Side-chain replacements in a nanobody against a bacterial DUF1844 protein

The starting design was a 121-residue nanobody (VHH), modelled against a helical surface of a bacterial DUF1844 domain-containing protein. All structures and binding effects here are computational estimates that experiments would have to confirm.

Target sequence: MTDESYTEKQLFDMLISQSVYGVWIALGKMKNPVTDTTEVDLRSASLQIDMLEMINSRMEASLDENEKQYIDKILSELKMNFVEEEKKEEHSNDDTENKK

Starting nanobody: QVQLVESGGGLVQAGGSLRLSCAASGFTLRDYFAHWYRQAPGKEREWVAAINDDGDKTHYADSVKGRFTISRDNAKNTVYLQMNSLKPEDTAVYYCNVAKLYGAHPTEEYWGQGTQVTVSS

In silico complex, binder last:
């Protein structure tokens, strides 16, 4: 740790990977390494997906085309799994998203 | 003028197949997540299937998994629902829904007017 510095690109890749892992854990698709359990926490998943999208949006000018496509694709996948978990819990009974 | 129009519904015998289409006009579906919902008489509307914006991820309600397939053709600006091994319980009005998402939140959302599917025993 004291002598092997990471490049900026390596640090960015690590940050994205950690964020993606956090979403998978919150979606119950991976075990939580601290608790050794699989739990769905949709509020945590939603927040982490929002944060990852915010990070991607702020970094847009700095990403090359391959990085943009990769992050867009992983975000699409994470959002899709969020939708699946939300529907399993039958979160909404409203017909058009209206809330009471 | 933005529209989603479902088509392909009809009357079919149990065990049969139908293919529903949801065609968009006035906007491009490429950046939208798409869903099919259905509503039987006297019941709450239920989600049936979802497909992401580039079409490589899909999810299904347990009641239709293995029988229904959602797909999209972005060049034709259309989403499809292939319904096989139809059961009387699949009788409903089927609705197409599309949403552009920021994070987990819809920022633009459109609904079609629905198409009737009737499965006779």
């Amino acid at each position: 740790m004291t002598d092997e510095s990471y490049t900026e690109k390596q640090l960015f890749d690590m940050l994205i990977s950690q964020s993606v892992y956090g979403v998978w854990i919150a979606l119950g698709k991976m075990k939580n390494p601290v608790t050794d359990t699989t739990e769905v926490d949709l509020r945590s998943a939603s927040l982490q997906i929002d944060m990852l999208e915010m990070i991607n949006s702020r970094m847009e000018a700095s990403l090359d085309e391959n990085e943009k496509q990769y992050i867009d694709k992983i975000l699409s996948e994470l959002k899709m799994n969020f939708v699946e978990e939300e529907k399993k819990e039958e979160h909404s009974n409203d017909d058009t998203e209206n809330k009471k | 003028q933005v529209q989603l129009v479902e088509s392909g519904g009809g009357l079919v015998q149990a065990g049969g197949s139908l293919r529903l289409s949801c065609a968009a006009s006035g906007f491009t579906l490429r950046d939208y997540f798409a869903h099919w919902y259905r509503q039987a008489p006297g019941k709450e509307r239920e989600w049936v299937a979802a497909i992401n914006d580039d079409g490589d991820k899909t999810h299904y309600a347990d009641s239709v998994k293995g029988r229904f397939t959602i797909s999209r053709d972005n060049a034709k600006n259309t989403v499809y629902l292939q319904m096989n091994s139809l059961k009387p319980e699949d009788t409903a009005v089927y609705y197409c829904n599309v949403a552009k998402l920021y994070g987990a939140h819809p920022t633009e959302e459109y609904w079609g007017q629905g198409t009737q599917v009737t499965v006779s025993s």

Residues are numbered sequentially along each chain, without an antibody numbering scheme. The nanobody's CDR2 lay along target K73, S76, E77, M80 and E84, with F33 of CDR1 beside it. CDR3 touched target K79 and F82 and reached across to S46, D50 and E53, while framework residues Y37 and W47 met target K87. Each step was built on the best design so far, called the incumbent, and compared with it.

The first step was L101R+Y102L in CDR3. L101 had rested against target K79 and hydrogen-bonded to it through the backbone, and Y102 had lain against target E53. The variant was a poorer predicted binder and was dropped. It could not be placed reliably on the target. An arginine near K79 might be repelled, and leucine lacks the broad face of tyrosine, but the two effects could not be separated.

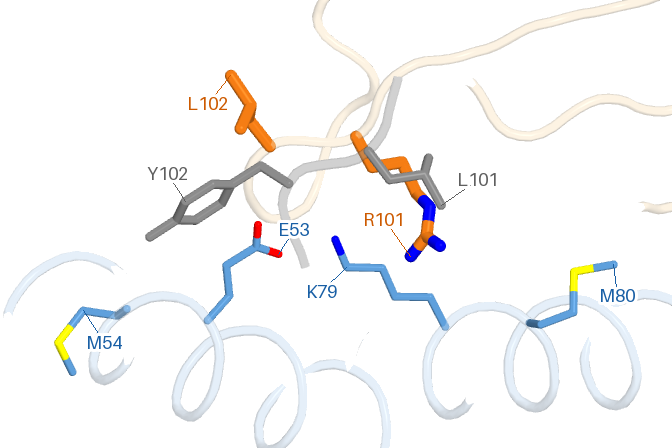
L101R+Y102L laid onto the earlier design's pose near target E53, M54, K79 and M80, with old side chains gray, new ones orange and target residues blue. Here and below, any dashes link polar atoms that lie close in one sampled model; the text goes by what most predictions agree on, which may be fewer bonds.

G103N gave a side chain to a CDR3 glycine whose backbone hydrogen-bonded to target E53. Predicted affinity decreased, and the model offered no dependable binding position. Glycine fits tight spaces and allows backbone angles that other residues disfavor, and the loop may have needed either property here.

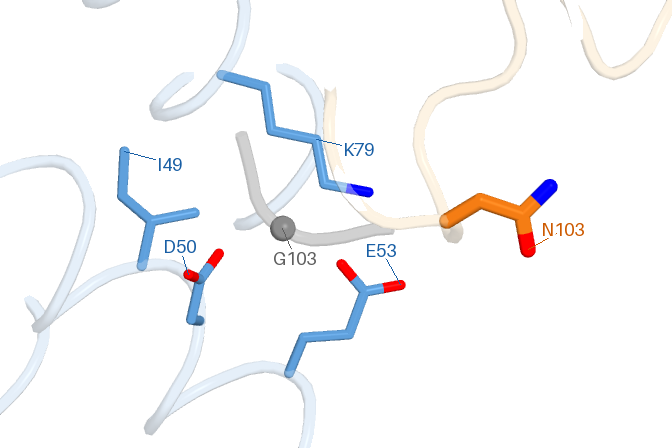
G103N laid onto the earlier design's pose, with target I49, D50, E53 and K79.

In CDR2, D53S shortened and neutralized an aspartate that hydrogen-bonded to target S76. This was predicted to be damaging. How the variant would sit was uncertain, but serine may have lacked the reach or charge to be a good partner for the S76 hydroxyl.

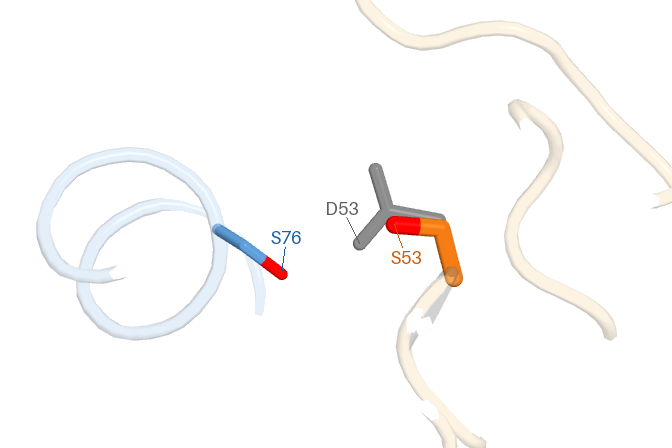
D53S laid onto the earlier design's pose beside target S76.

Next came N52Y, at a CDR2 asparagine that hydrogen-bonded to target S76 and leaned on M80. The result was a poorer predicted binder without a trustworthy pose. A tyrosine ring was probably hard to fit where a compact amide had made a close polar contact.

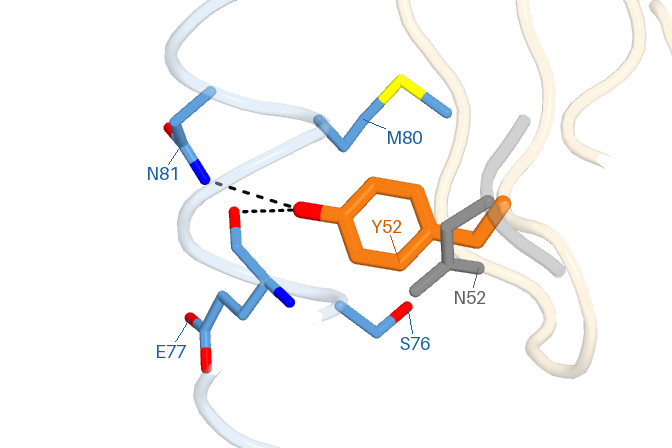
N52Y with target S76, E77, M80 and N81.

A50D+I51L changed neighboring CDR2 residues, of which A50 rested on target M80 and I51 only grazed it. The pair was predicted to be tolerated, with no clear gain, so the starting design remained the incumbent. The new residues met M80 much as the old ones had, although nanobody D54 lost its salt bridge to target K73.

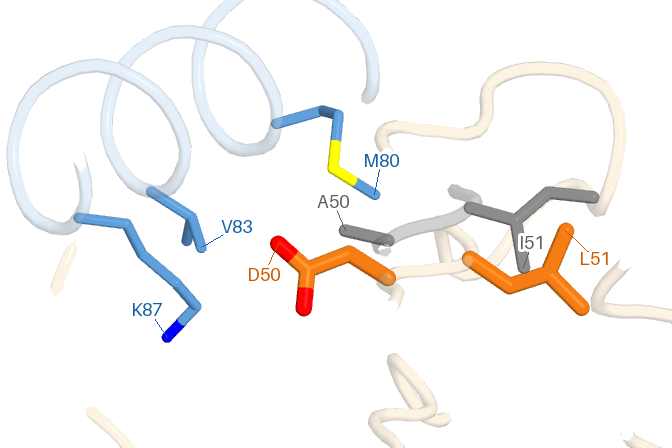
A50D+I51L with target M80, V83 and K87.

Y102R exchanged the ring lying against target E53 for a long, positively charged side chain. Predicted affinity fell. Arginine could in principle pair with target E53 or D50, but no reliable pose emerged to show such a pairing, and the cause of the loss stayed unclear.

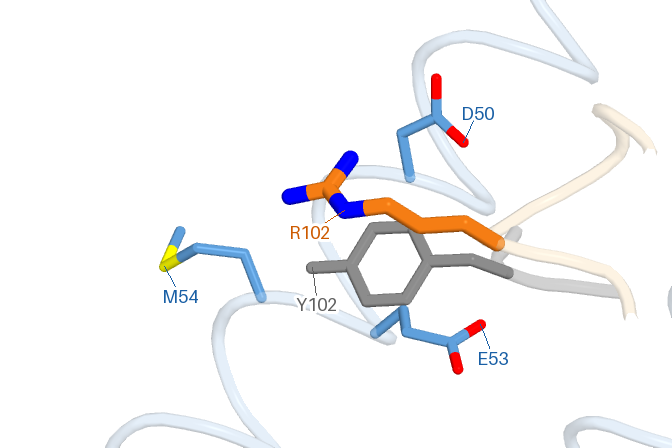
Y102R with target D50, E53 and M54.

K57I replaced a CDR2 lysine that lay against target E77 and M80 and formed a salt bridge with E77. Predicted affinity increased, and the variant became the incumbent. I57 kept the M80 contact without the salt bridge, suggesting that a nonpolar surface beside the methionine was worth more than an exposed charge pair.

The surrounding contacts also shifted. Nanobody H59 gained a hydrogen bond to target E77, W47 met target E84, and Y37 traded its hydrogen bond to target K87 for simple contact. Nanobody A50 eased off target M80, and N52 lost its bond to target S76 in this model.

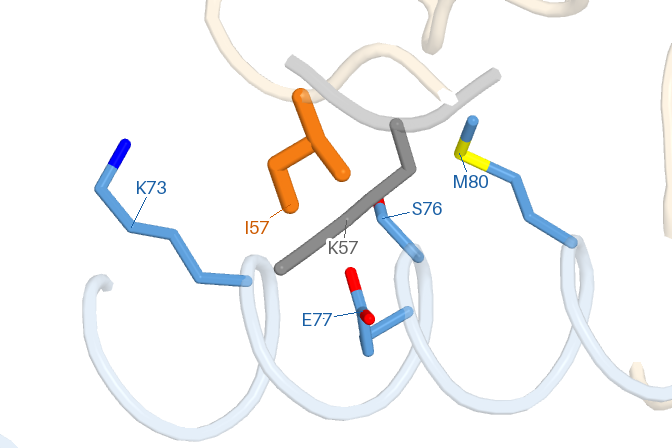
K57I with target K73, S76, E77 and M80.

R30S+A99I altered a residue in CDR1 and another in CDR3, neither in steady contact with the target. The pair was predicted to be advantageous and was carried forward. The new side chains made no steady contact either, but nanobody L101 now reached target V83, and E109 formed a salt bridge with target K87. Lost were the contacts of nanobody H35 with V83 and Y37 with K87, and the backbone bond from L101 to K79. CDR3 may have settled differently, though neither replacement could be credited alone.

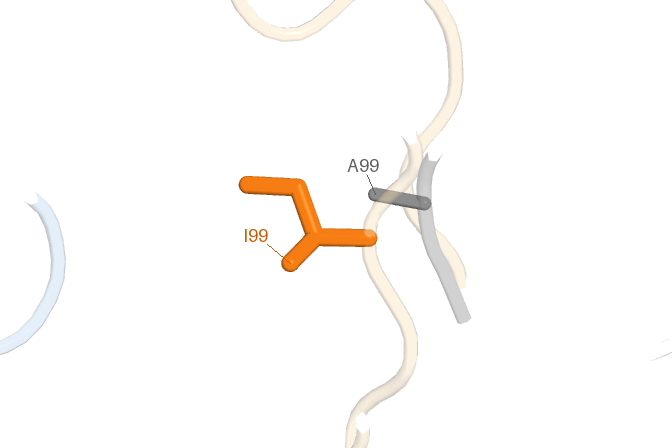
A99I, with no target residue close enough to be drawn.

N52L put a nonpolar side chain of similar size in place of the asparagine, which in the incumbent was again hydrogen-bonded to target S76. Predicted affinity decreased sharply. L52 lay against S76 and M80 but could not make that bond. Nanobody H59 also lost its bond to target E77, while I57 gained contact with E77 and L101 recovered its backbone bond to target K79. Together with the tyrosine result, this suggested that the position needed a compact polar group.

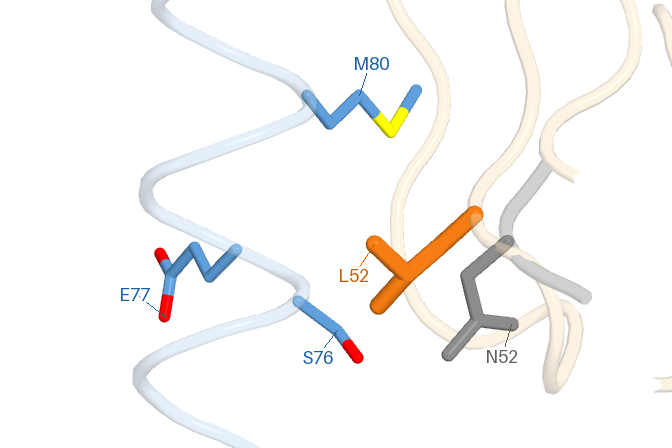
N52L with target S76, E77 and M80.

I51F+A104Y introduced aromatic rings in CDR2 and CDR3. I51 had only brushed target M80, whereas A104 nestled against target S46, I49 and F82, with its backbone hydrogen-bonded to D50. The variant was a far poorer predicted binder, and its placement was unreliable. Tyrosine plausibly overfilled the space around the alanine, although phenylalanine at 51 could also have disturbed the nanobody's own packing.

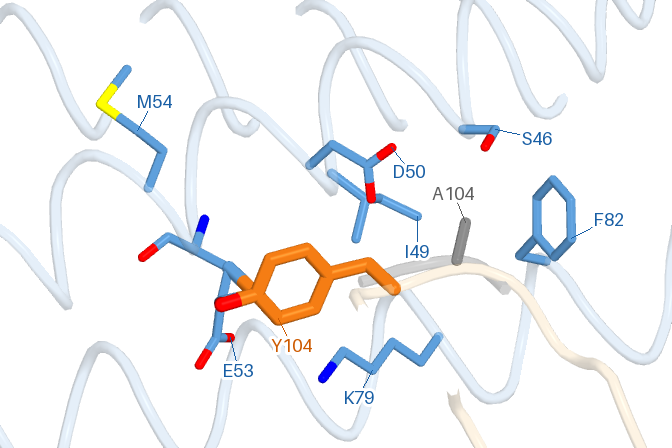
A104Y with target S46, I49, D50, E53, M54, K79 and F82.

T107Q lengthened a polar CDR3 residue that had no lasting contact with the target. Predicted affinity was essentially unchanged, and the incumbent stayed. Q107 did not engage the target either, as would be expected for a position outside the interface.

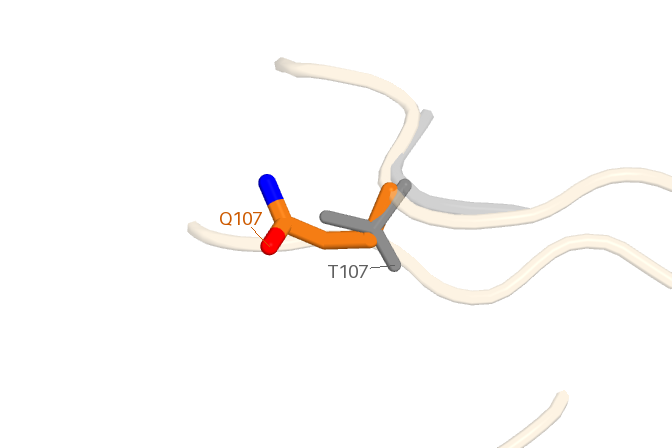
T107Q, with no target residue near enough to be shown.

P106V changed the adjacent proline, which likewise made no steady target contact. This gave a better predicted binder and a new incumbent. V106 remained off the target, and the contact gained was in another loop, between nanobody I57 and target E77. Removing proline's backbone constraint may have helped CDR3 settle, but the contacts did not explain the gain.

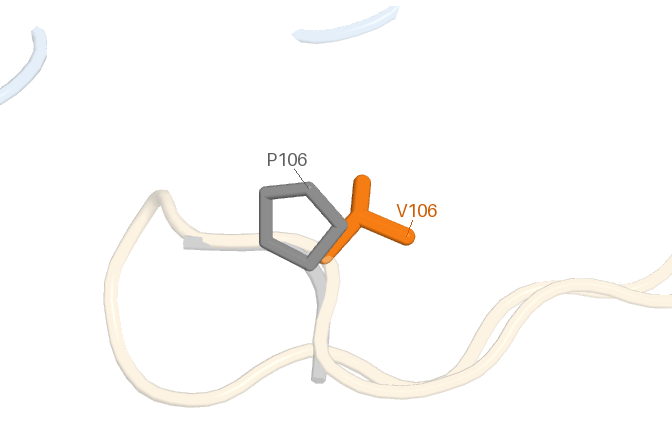
P106V, with no target residue within drawing range.

I51V+D53E+I57L revised CDR2. In the incumbent, I51 skimmed target M80, D53 only just reached target S76, and I57 lay across S76, E77 and M80. Predicted affinity rose, and all three replacements were kept. E53 of the nanobody hydrogen-bonded to target S76, L57 covered E77 and M80, and V51 stayed marginal. The extra reach of glutamate was a plausible contributor, consistent with the earlier loss on shortening to serine, but it was not tested alone.

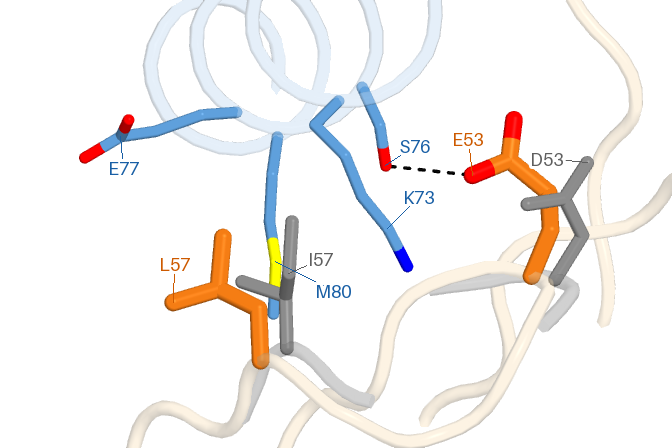
I57L+D53E with target K73, S76, E77 and M80.

Y102K placed lysine where the tyrosine still rested on target E53. The replacement was predicted to be tolerated but brought no advantage and was not kept. K102 made only glancing contact with target D50 and E53. The ring therefore seemed dispensable in this incumbent, although a positive charge found no firm acidic partner. The contacts did not show why lysine fared differently from arginine, which had been tried in an earlier background.

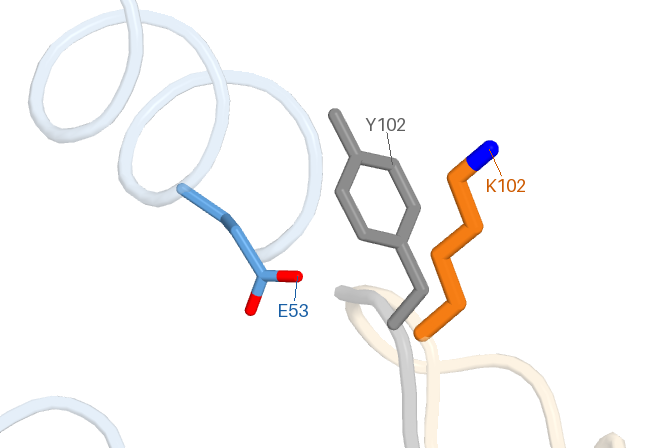
Y102K beside target E53.

F33I+A50H changed the CDR1 phenylalanine spanning target S76, K79 and M80, along with an alanine by then at the fringe of target M80 and E84. The combination was predicted to be damaging. I33 retained only M80, while H50 pressed against M80 and E84. Nanobody Y37 gained contact with target K87 and H59 with target N81, but W47 lost E84. The added contacts may have failed to make up for the ring's broad coverage, though histidine could itself have been unfavorable.

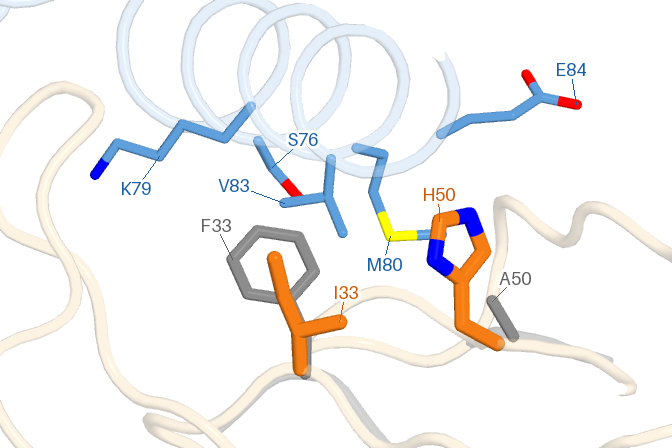
F33I+A50H with target S76, K79, M80, V83 and E84.

L57R returned a positive charge to the position where leucine lay against target E77 and M80. Predicted affinity went down. R57 formed a salt bridge with E77 but gave up the M80 contact, and far away nanobody Y95 touched the target's terminal K100. As in the comparison of lysine with isoleucine, a nonpolar side chain against M80 appeared more useful than pairing with E77.

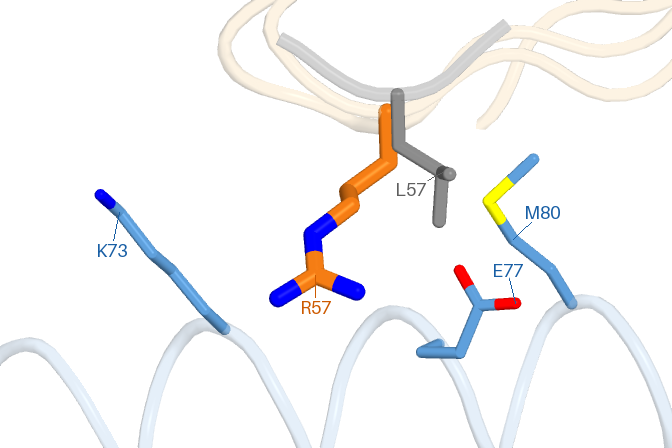
L57R with target K73, E77 and M80.

F33Y+G103R added a hydroxyl to the ring over target S76, K79 and M80, and a large side chain to the glycine whose backbone bonded to target E53. This was predicted to be severely damaging. Y33 kept the ring's contacts and added a hydrogen bond to S76, and nanobody E109 formed a salt bridge with target K87. R103 lay against target D50 and E53, but its backbone bond was gone, as was the contact of nanobody Y102 with E53. Given the G103N result, losing glycine was the likelier cause, although F33Y was never tried separately.

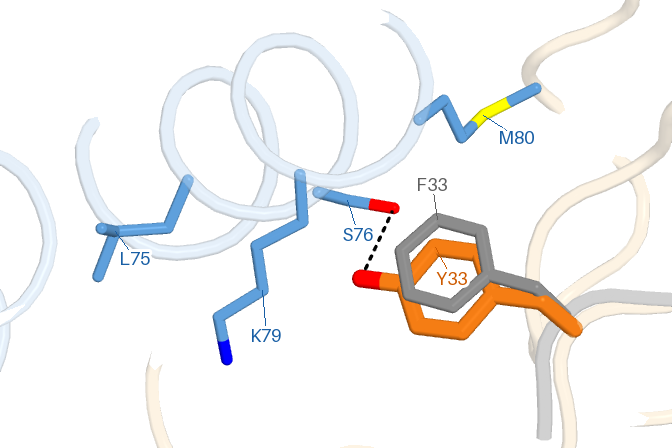
F33Y with target L75, S76, K79 and M80.

The best design overall was the incumbent reached with I51V+D53E+I57L, which differed from the start by R30S+I51V+D53E+K57L+A99I+P106V. It was a far better predicted binder than the starting nanobody, with a confidently modelled interface in which I99 now touched target V83.

Final nanobody: QVQLVESGGGLVQAGGSLRLSCAASGFTLSDYFAHWYRQAPGKEREWVAAVNEDGDLTHYADSVKGRFTISRDNAKNTVYLQMNSLKPEDTAVYYCNVIKLYGAHVTEEYWGQGTQVTVSS

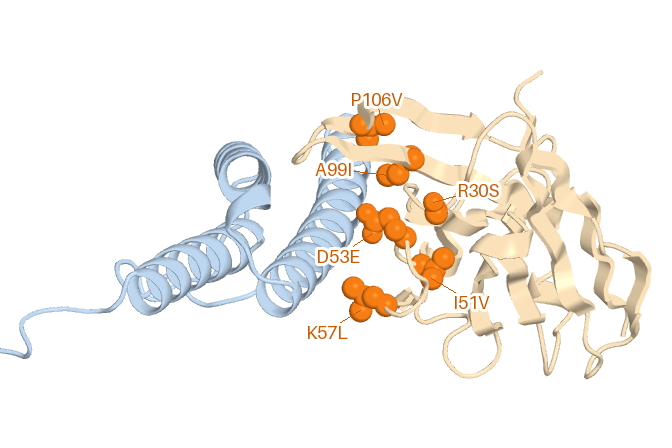
The whole final complex, with the target pale blue, the nanobody pale orange and the side chains that differ from the start as orange spheres.

Overall, the predictions favored nonpolar cover around target M80, edged by well-placed polar contacts. On the nanobody, that meant phenylalanine at 33 across target S76, K79 and M80, and isoleucine or leucine at 57. Target S76 was best served by asparagine at 52 and an acidic residue at 53, glutamate in the best design. Nanobody D54 and D56 paired with target K73, and W47 and H59 met target E84, although none of these was varied.

In CDR3, the favored arrangement kept L101 against target K79, Y102 against target E53, and H105 hydrogen-bonded to target D50. Between them, small residues at 103 and 104 accompanied backbone bonds to target E53 and D50, with the alanine fitting against target S46, I49 and F82. Positions with little direct contact, such as 106, were also worth varying. The predictions argued against enlarging G103, making 52 bulky or nonpolar, shortening 53 to serine, and placing a positive charge at 57 for the sake of a salt bridge. Less certainly, because these were tried only alongside other replacements, they also disfavored enlarging A104 or removing the ring at 33.